Designing a minibinder against a Streptomyces AHSA1-like domain

The target is an Activator of Hsp90 ATPase homologue 1/2-like C-terminal domain-containing protein from Streptomyces.

Target sequence: MTVTVDDRIEREVYVPAPIDRVWRVLTTPEHIRVWYAPGGCEIDPHPGGRLRFRWDEHGEFHGQVERAVPDTLFRFRLALEPDHAPSGPGEATLVEFALSPEGQGTRLRLAESGIRALAVPDDAKAKHAEYATLSWTSALEELAAIAAASHN

Starting binder sequence: HRKTPVERLEAPQADNLKIMIKRHVVELISAGAGDKKELERIYEIAEKAKPEDFVPLFEIWSTLSEMLKKIR

Predicted structure:
């Protein structure tokens, strides 16, 4: 039986929060520790900026920002192996967050692409697509919860 | 025999779910929502879970998240 591998994962969530708040939660290390990388992170949210995402017991995953348009678009490449920069498309995927106003809140769209180009067996690509879909679902929900919570 | 890059990322993703579940359990207990003994059992399940438990962990997370939405 042949396993079909999608190159692209797409998820979205409505966030009942202003777009600038959603952008801050998306790009601020203190928030990222809650919705994505609990071991901590370093993030330079500008084109060419470095990203480092840490999980205890699993090391540090390196990324680099391709585009960062405040309140609009955050696109970066992220290595799938820890503790070194990826040498090409076979070692990284492209992650993109797009924000748009919707009513009094924000529509946040996530895409991860380049899965077919990974230098791994097809069943590993399929497993990544399955797990990453669920992981992005839970991550976006947590991001939305942080953004919707108010101290202001 | 080496693990693939994708297999290496699966364990961090499972750890994220375990952390989220434990945090949600604490929040639900603190709010007096749900059955405290069952929530404490769920916390223990998440603590002992392994990476191959990824899908069951996601289902647990989804249930707790729905409970939290009702009280937020």
């Amino acid at each position: 039986m042949t396993v079909t591998v999608d190159d692209r994962i797409e998820r979205e969530v409505y966030v009942p929060a202003p777009i600038d708040r959603v952008w801050r939660v998306l790009t601020t290390p203190e928030h990222i520790r809650v919705w994505y990388a609990p071991g901590g992170c370093e993030i330079d949210p500008h084109p060419g900026g470095r990203l480092r995402f840490r999980w205890d017991e699993h090391g540090e995953f390196h990324g680099q920002v391709e585009r960062a348009v405040p309140d609009t678009l955050f696109r970066f490449r992220l290595a799938l192996e820890p503790d070194h920069a990826p040498s090409g498309p076979g070692e990284a995927t492209l992650v993109e967050f797009a924000l748009s106003p919707e009513g009094q809140g924000t529509r946040l769209r996530l895409a991860e692409s380049g899965i077919r180009a990974l230098a791994v067996p097809d069943d590993a690509k399929a497993k990544h697509a399955e797990y990453a879909t669920l992981s992005w679902t839970s991550a976006l929900e947590e991001l939305a919860a942080i953004a919707a919570a108010s101290h202001n | 025999h080496r693990k693939t890059p994708v297999e290496r990322l699966e364990a961090p993703q499972a750890d994220n779910l375990k952390i989220m579940i434990k945090r949600h359990v604490v929040e639900l207990i603190s709010a007096g929502a749900g059955d405290k003994k069952e929530l404490e059992r769920i916390y223990e399940i998440a603590e002992k879970a392994k990476p191959e438990d990824f899908v069951p962990l996601f289902e647990i997370w989804s249930t707790l998240s729905e409970m939290l939405k009702k009280i937020r």

Structures and outcomes alike are computed here, not measured, so real binding may differ from what is described.

The first mutant carries F58A, in helix 3 of the binder. Should this substitution be made, recognition of the target is predicted to deteriorate severely. In the parent sequence, which at this point is the starting design, the F58 ring lies against L134 and T137, two residues on a helix of the target. A58 still reaches L134 but loses T137. The likely reason is size: alanine's single methyl group covers far less greasy surface than a phenylalanine ring, leaving this part of the interface poorly filled. The parent sequence stays as it was.

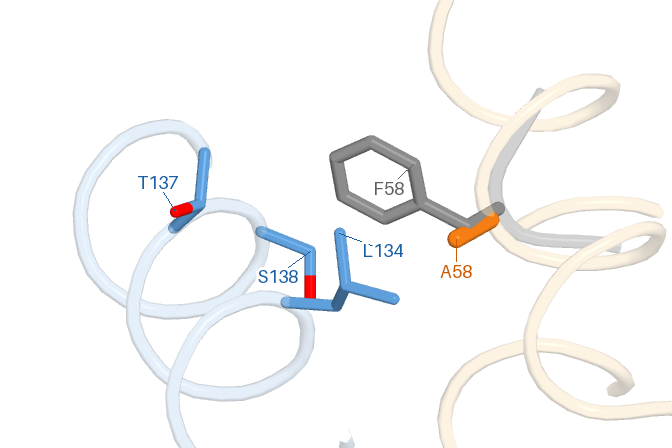
F58A in close-up, with the old side chain in gray, the new one in orange and target residues L134, T137 and S138 in blue. Each close-up shows one of several predicted models, with close polar atoms joined by dashes; the description keeps to bonds found in a majority of the models.

The next mutant carries L9P, in helix 1 of the binder. Against the target, this variant is predicted to perform far worse than the parent sequence. L9 begins in contact with L80, on a target loop. P9 sits against H128 on a target helix instead, and the whole binder shifts in its modelled position. The salt bridge between the binder's R8 and the target's E81 disappears, while the backbone of the binder's A11 gains a hydrogen bond to H58. Proline fits poorly inside a helix, which probably explains the disturbance. Because the pose moves, this result says more about proline than about the value of leucine here. The substitution is not kept.

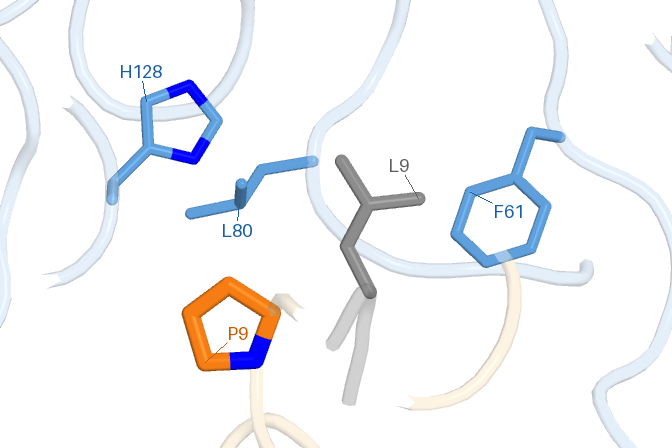
L9P in close-up, with target residues F61, L80 and H128.

The third mutant carries P12I, one turn further along helix 1. If it is tested, it should come out ahead of the parent sequence, according to the model. P12 rests on W55, H58 and F61, which lie on strands of the target, and I12 rests on the same three residues. What differs is the side chain: isoleucine is bulkier than proline and still fully hydrophobic, so it may fill this largely aromatic surface better. Nearby, the binder's V6 gains contact with Y131, and R8 gains contact with F61 and P82, while N16 gives up its packing against W55. The substitution is carried forward, and the parent sequence now contains I12.

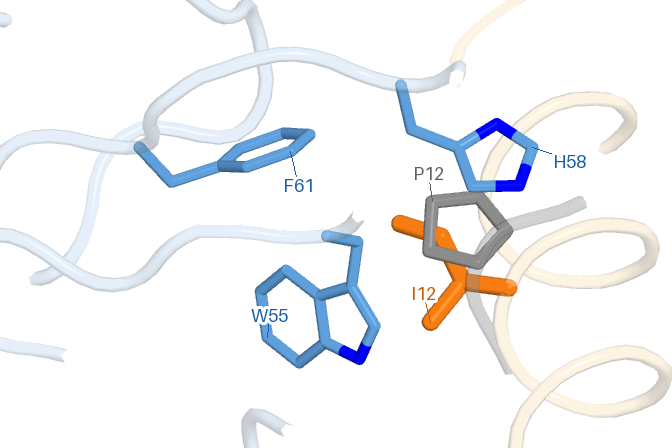
P12I in close-up, with target residues W55, H58 and F61.

Now consider N16L, also in helix 1. Once evaluated, this binder is predicted to bind more weakly than the parent sequence. The N16 side chain makes two hydrogen bonds, one to the backbone of Y36 in a target loop and one to W55 on a strand. L16 makes neither, and touches Y36 and P38 through hydrophobic contact instead. Leucine has no polar group with which to replace those bonds, and the new contacts apparently do not compensate. The parent sequence keeps N16.

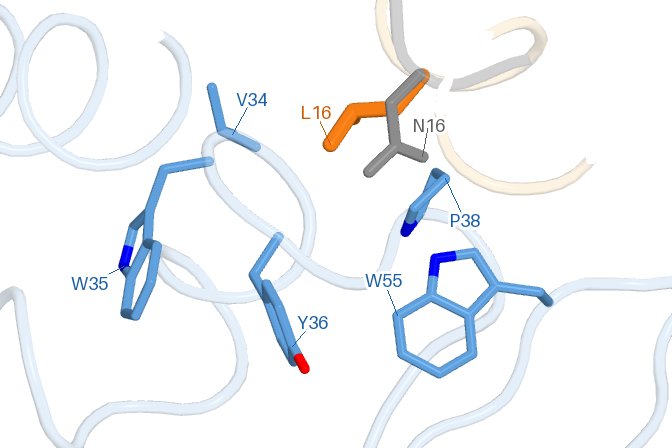
N16L in close-up, with target residues V34, W35, Y36, P38 and W55.

The following mutant carries R2Y, in the loop that precedes helix 1. Its predicted interface quality is likely about equal to that of the parent sequence. R2 forms a salt bridge with E81, on a target loop, and Y2 finds no lasting partner on the target. A charge pair is lost at almost no predicted cost, perhaps because a charged side chain near the end of the chain is mobile and exposed to water, where such pairs tend to be worth little. The substitution is not carried forward.

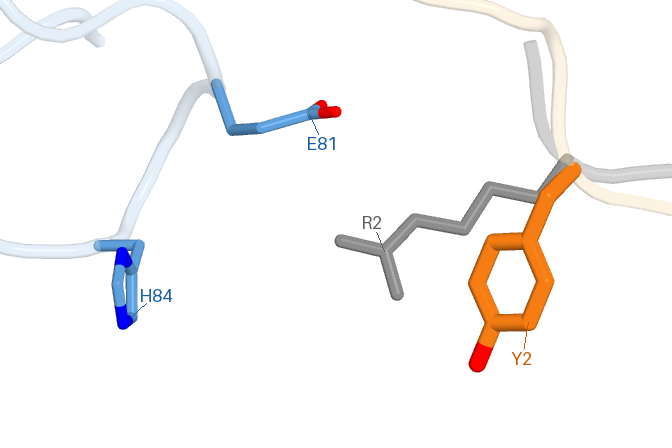
R2Y in close-up, with target residues E81 and H84.

Next is L17F, in helix 1. Its predicted standing against the parent sequence: it roughly matches it. L17 makes only marginal contact with S138, on a target helix, whereas F17 settles against that residue more fully. Elsewhere, the binder's L9 loses its contact with A132. The larger ring does gain surface, but its neighbor is a small, polar serine, which may offer little to a hydrophobic group. The parent sequence retains L17.

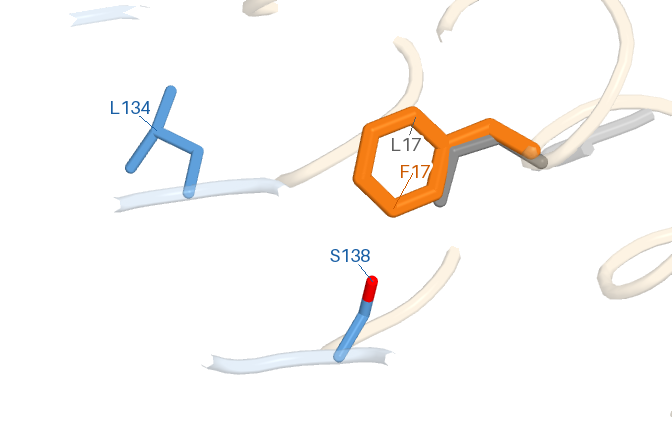
L17F in close-up, with target residues L134 and S138.

P5S lies near the start of helix 1. Should it be made, recognition of the target is expected to continue much as before. P5 grazes E81, while S5 rests against the neighboring L80. Both side chains are small and the contact is slight in either case, which may be why the exchange hardly matters. The parent sequence is unchanged.

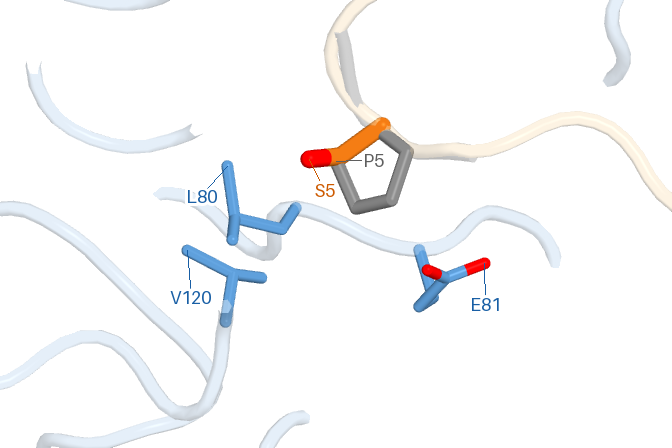
P5S in close-up, with target residues L80, E81 and V120.

Position 2 comes up again with R2E, which reverses the charge. Against the target, this variant is predicted to perform about on par with the parent sequence. The salt bridge from R2 to E81 is lost once more, and E2 has no steady contact with the target. One might expect glutamate to be repelled by the target's own glutamate, yet the prediction barely moves. Like R2Y, this suggests that the pairing at position 2 contributes little. R2 remains in the parent sequence.

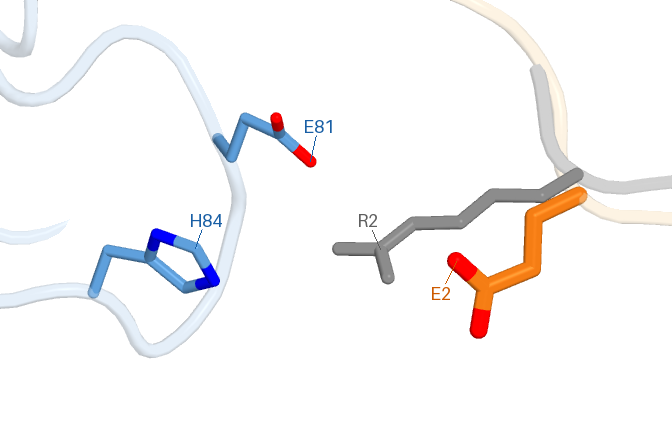
R2E in close-up, with target residues E81 and H84.

R23S falls further along helix 1. If tested, it is expected to come out behind the parent sequence. R23 forms a salt bridge with E142, on a target helix, and S23 is left without a steady contact. Serine is short and uncharged, so it cannot replace the arginine's attraction to that glutamate, and this is the probable source of the loss. There are small changes elsewhere, too: the binder's P5 gains contact with V120, and L9 loses contact with Y131. The substitution is dropped.

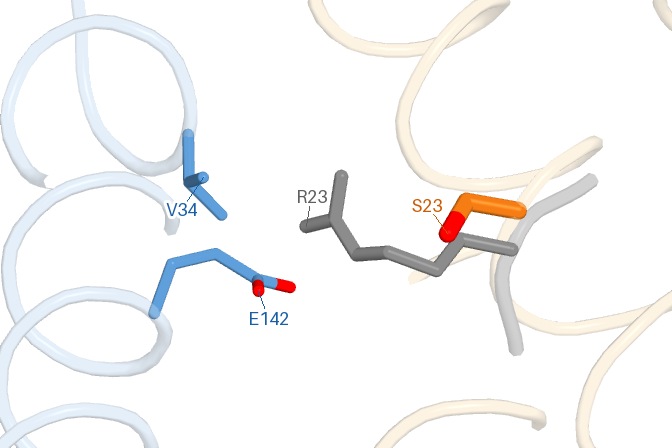
R23S in close-up, with target residues V34 and E142.

L17E returns to position 17 with a charged side chain. Once evaluated, this binder is predicted to bind about as strongly as the parent sequence. The marginal contact between L17 and S138 becomes a hydrogen bond from E17 to the same serine. Around it, several contacts made by the binder's P5, V6, L9 and E10 are exchanged, some gained and others lost, including those of V6 and L9 with Y131. A hydrogen bond at a site open to water often adds little, which would fit this result. The parent sequence still has L17.

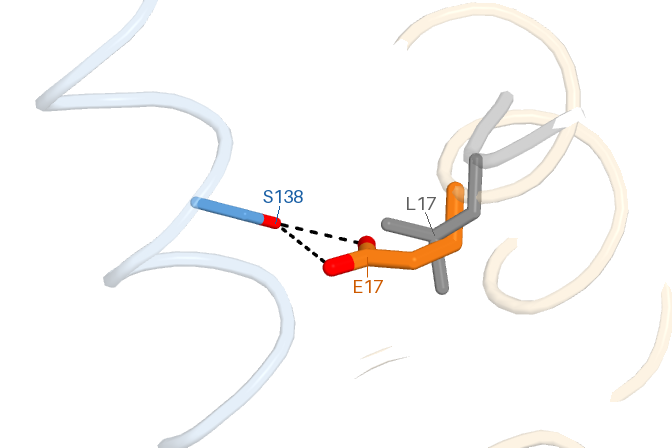
L17E in close-up, with target residue S138.

M20W is in helix 1 as well. Its predicted interface is likely better than that of the parent sequence. M20 touches only E142 in the parent. W20 spreads across W35, S138, A139 and E142, and its side chain also forms a hydrogen bond to the backbone of V34. Tryptophan is large and aromatic but carries one polar N–H group, so it can plausibly cover more surface and make a hydrogen bond as well. The binder's Q13 loses its hydrogen bond to S135, apparently an affordable price. The substitution is carried forward, and the parent sequence now contains both I12 and W20.

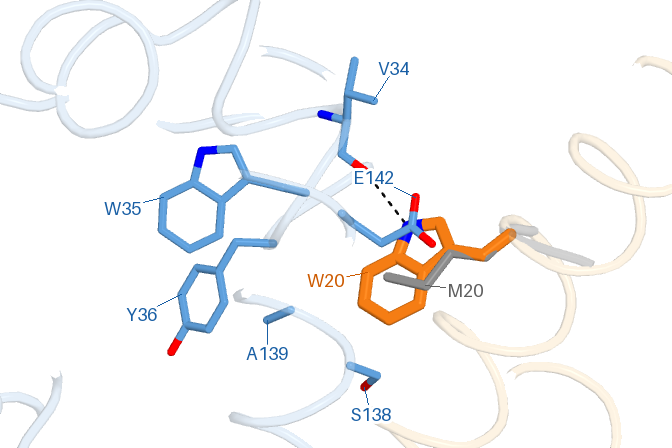
M20W in close-up, with target residues V34, W35, Y36, S138, A139 and E142.

In E10Q, a helix 1 glutamate gives way to its uncharged counterpart. The predicted standing of this mutant against the parent sequence: it approximately matches it. E10 lies against Y131, on a target helix, and so does Q10. The two side chains are nearly the same size and shape, so keeping this contact without the charge seems to be enough. The binder's Q13 gains hydrogen bonds to S135 and S138, while P5 loses contact with V120. The parent sequence keeps E10.

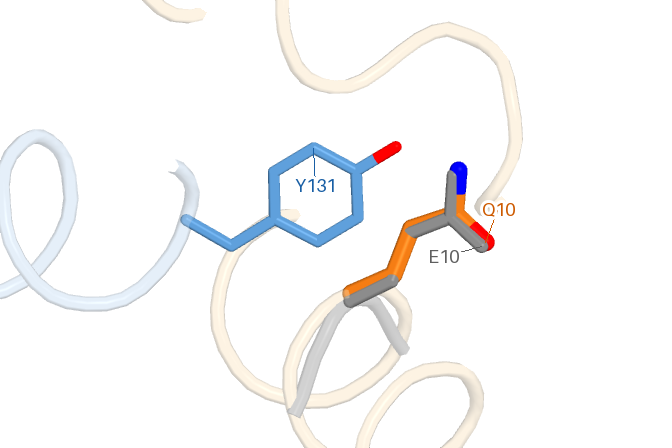
E10Q in close-up, with target residue Y131.

R8G removes a whole side chain from helix 1. Should it be made, recognition of the target is predicted to deteriorate. R8 rests on F61 and P82 and forms a salt bridge with E81. G8 keeps no steady contact. Glycine has no side chain to cover the target, so both the packing and the charge pair vanish together, and this mutant alone cannot show which matters more. The parent sequence keeps R8.

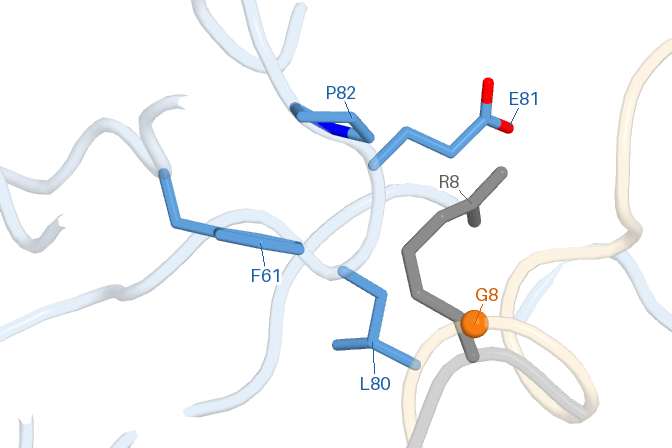
R8G in close-up, with target residues F61, L80, E81 and P82.

P56E is in helix 3. Against the target, this variant is predicted to perform about on par with the parent sequence. Neither P56 nor E56 has a steady contact with the target. With no partner nearby, the added charge has little to act on, so a near-neutral result is unsurprising. The substitution is not carried forward.

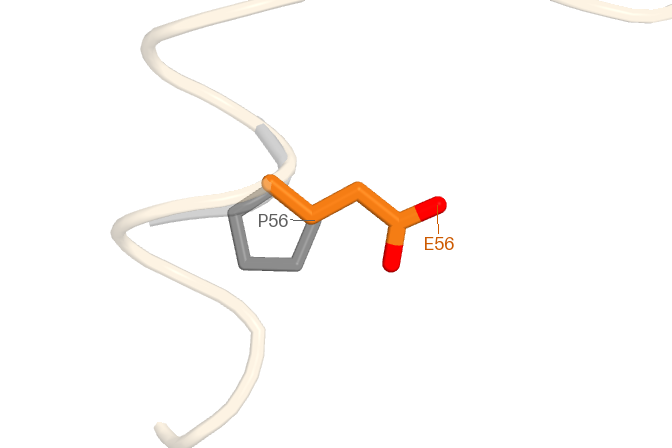
P56E in close-up, with no target residue near enough to be drawn.

R8E revisits position 8, this time reversing the charge rather than deleting the side chain. If tested, it should come out roughly level with the parent sequence, by the model's estimate. E8 loses the salt bridge with E81 but still rests on F61 and P82, and the binder's D15 gains contact with H58. Set beside R8G, this suggests that a side chain long enough to cover F61 and P82 matters more here than the charge it carries. R8 stays in the parent sequence.

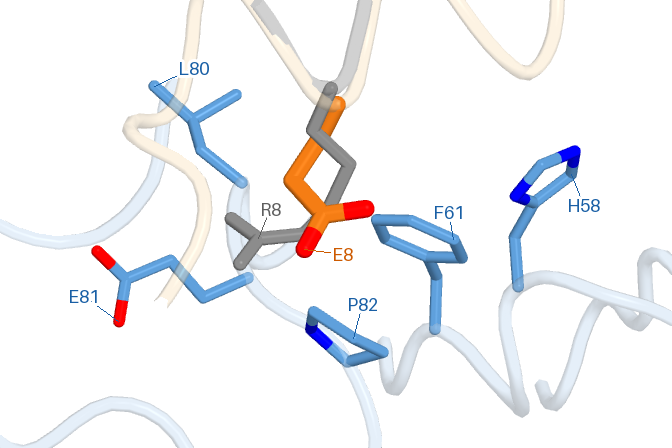
R8E in close-up, with target residues H58, F61, L80, E81 and P82.

W61Y exchanges one aromatic residue for another in helix 3. Once evaluated, this binder is predicted to bind about as strongly as the parent sequence. W61 lies against S138 and E141 and forms a hydrogen bond to E142. Y61 keeps all of these, adds packing against E142, and its side chain makes a further hydrogen bond to the backbone of S138. Tyrosine is smaller than tryptophan but is also aromatic with a polar group, which may be why it serves equally well. The parent sequence is unchanged.

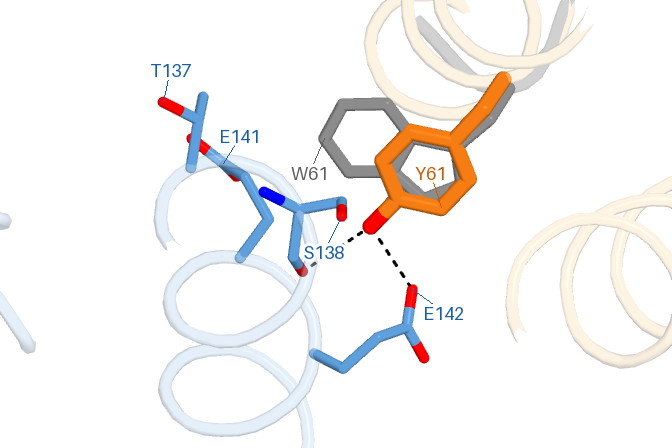
W61Y in close-up, with target residues T137, S138, E141 and E142.

The best design overall is therefore the starting sequence with P12I + M20W, and it is predicted to be far better than the start.

Final binder sequence: HRKTPVERLEAIQADNLKIWIKRHVVELISAGAGDKKELERIYEIAEKAKPEDFVPLFEIWSTLSEMLKKIR

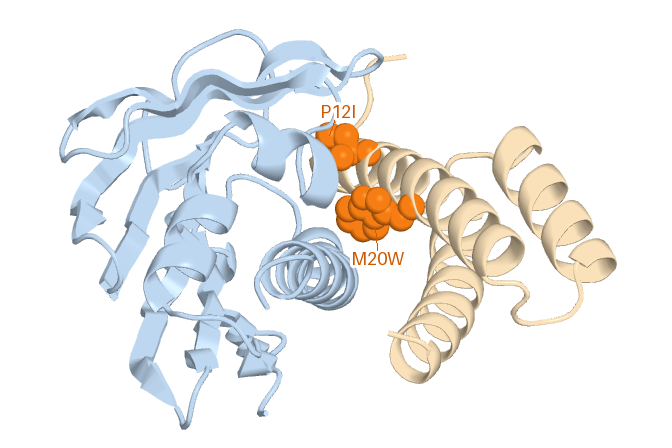
The whole final complex, with the target in pale blue, the binder in pale orange and the side chains that differ from the start, I12 and W20, as orange spheres.

Taken together, the predictions favor a binder that lays helix 1 across the target's strand and loop surface and braces it with helix 3. At position 12, facing W55, H58 and F61, they favor isoleucine over proline. At position 20, a large aromatic side chain that can also form a hydrogen bond does better than methionine beside V34, W35, S138, A139 and E142. Position 16 calls for a polar side chain able to bond with Y36 and W55, and the one hydrophobic replacement tried there is predicted to be weaker. Position 23 favors arginine opposite E142, although only serine has been compared with it. At position 8, the side chain should have enough length to rest on F61 and P82, and its charge seems secondary.

In helix 3, position 58 needs more bulk than alanine provides against L134 and T137, while position 61 accepts either tryptophan or tyrosine near S138, E141 and E142. Positions 2, 5, 10, 17 and 56 tolerate the changes tried, so they look like poor places to seek large gains. The substitutions to avoid are those that strip away a contacting side chain, put a purely hydrophobic group where hydrogen bonds are made, or place proline at position 9, where the modelled pose shifts. That last result leaves open which other residues position 9 might accept.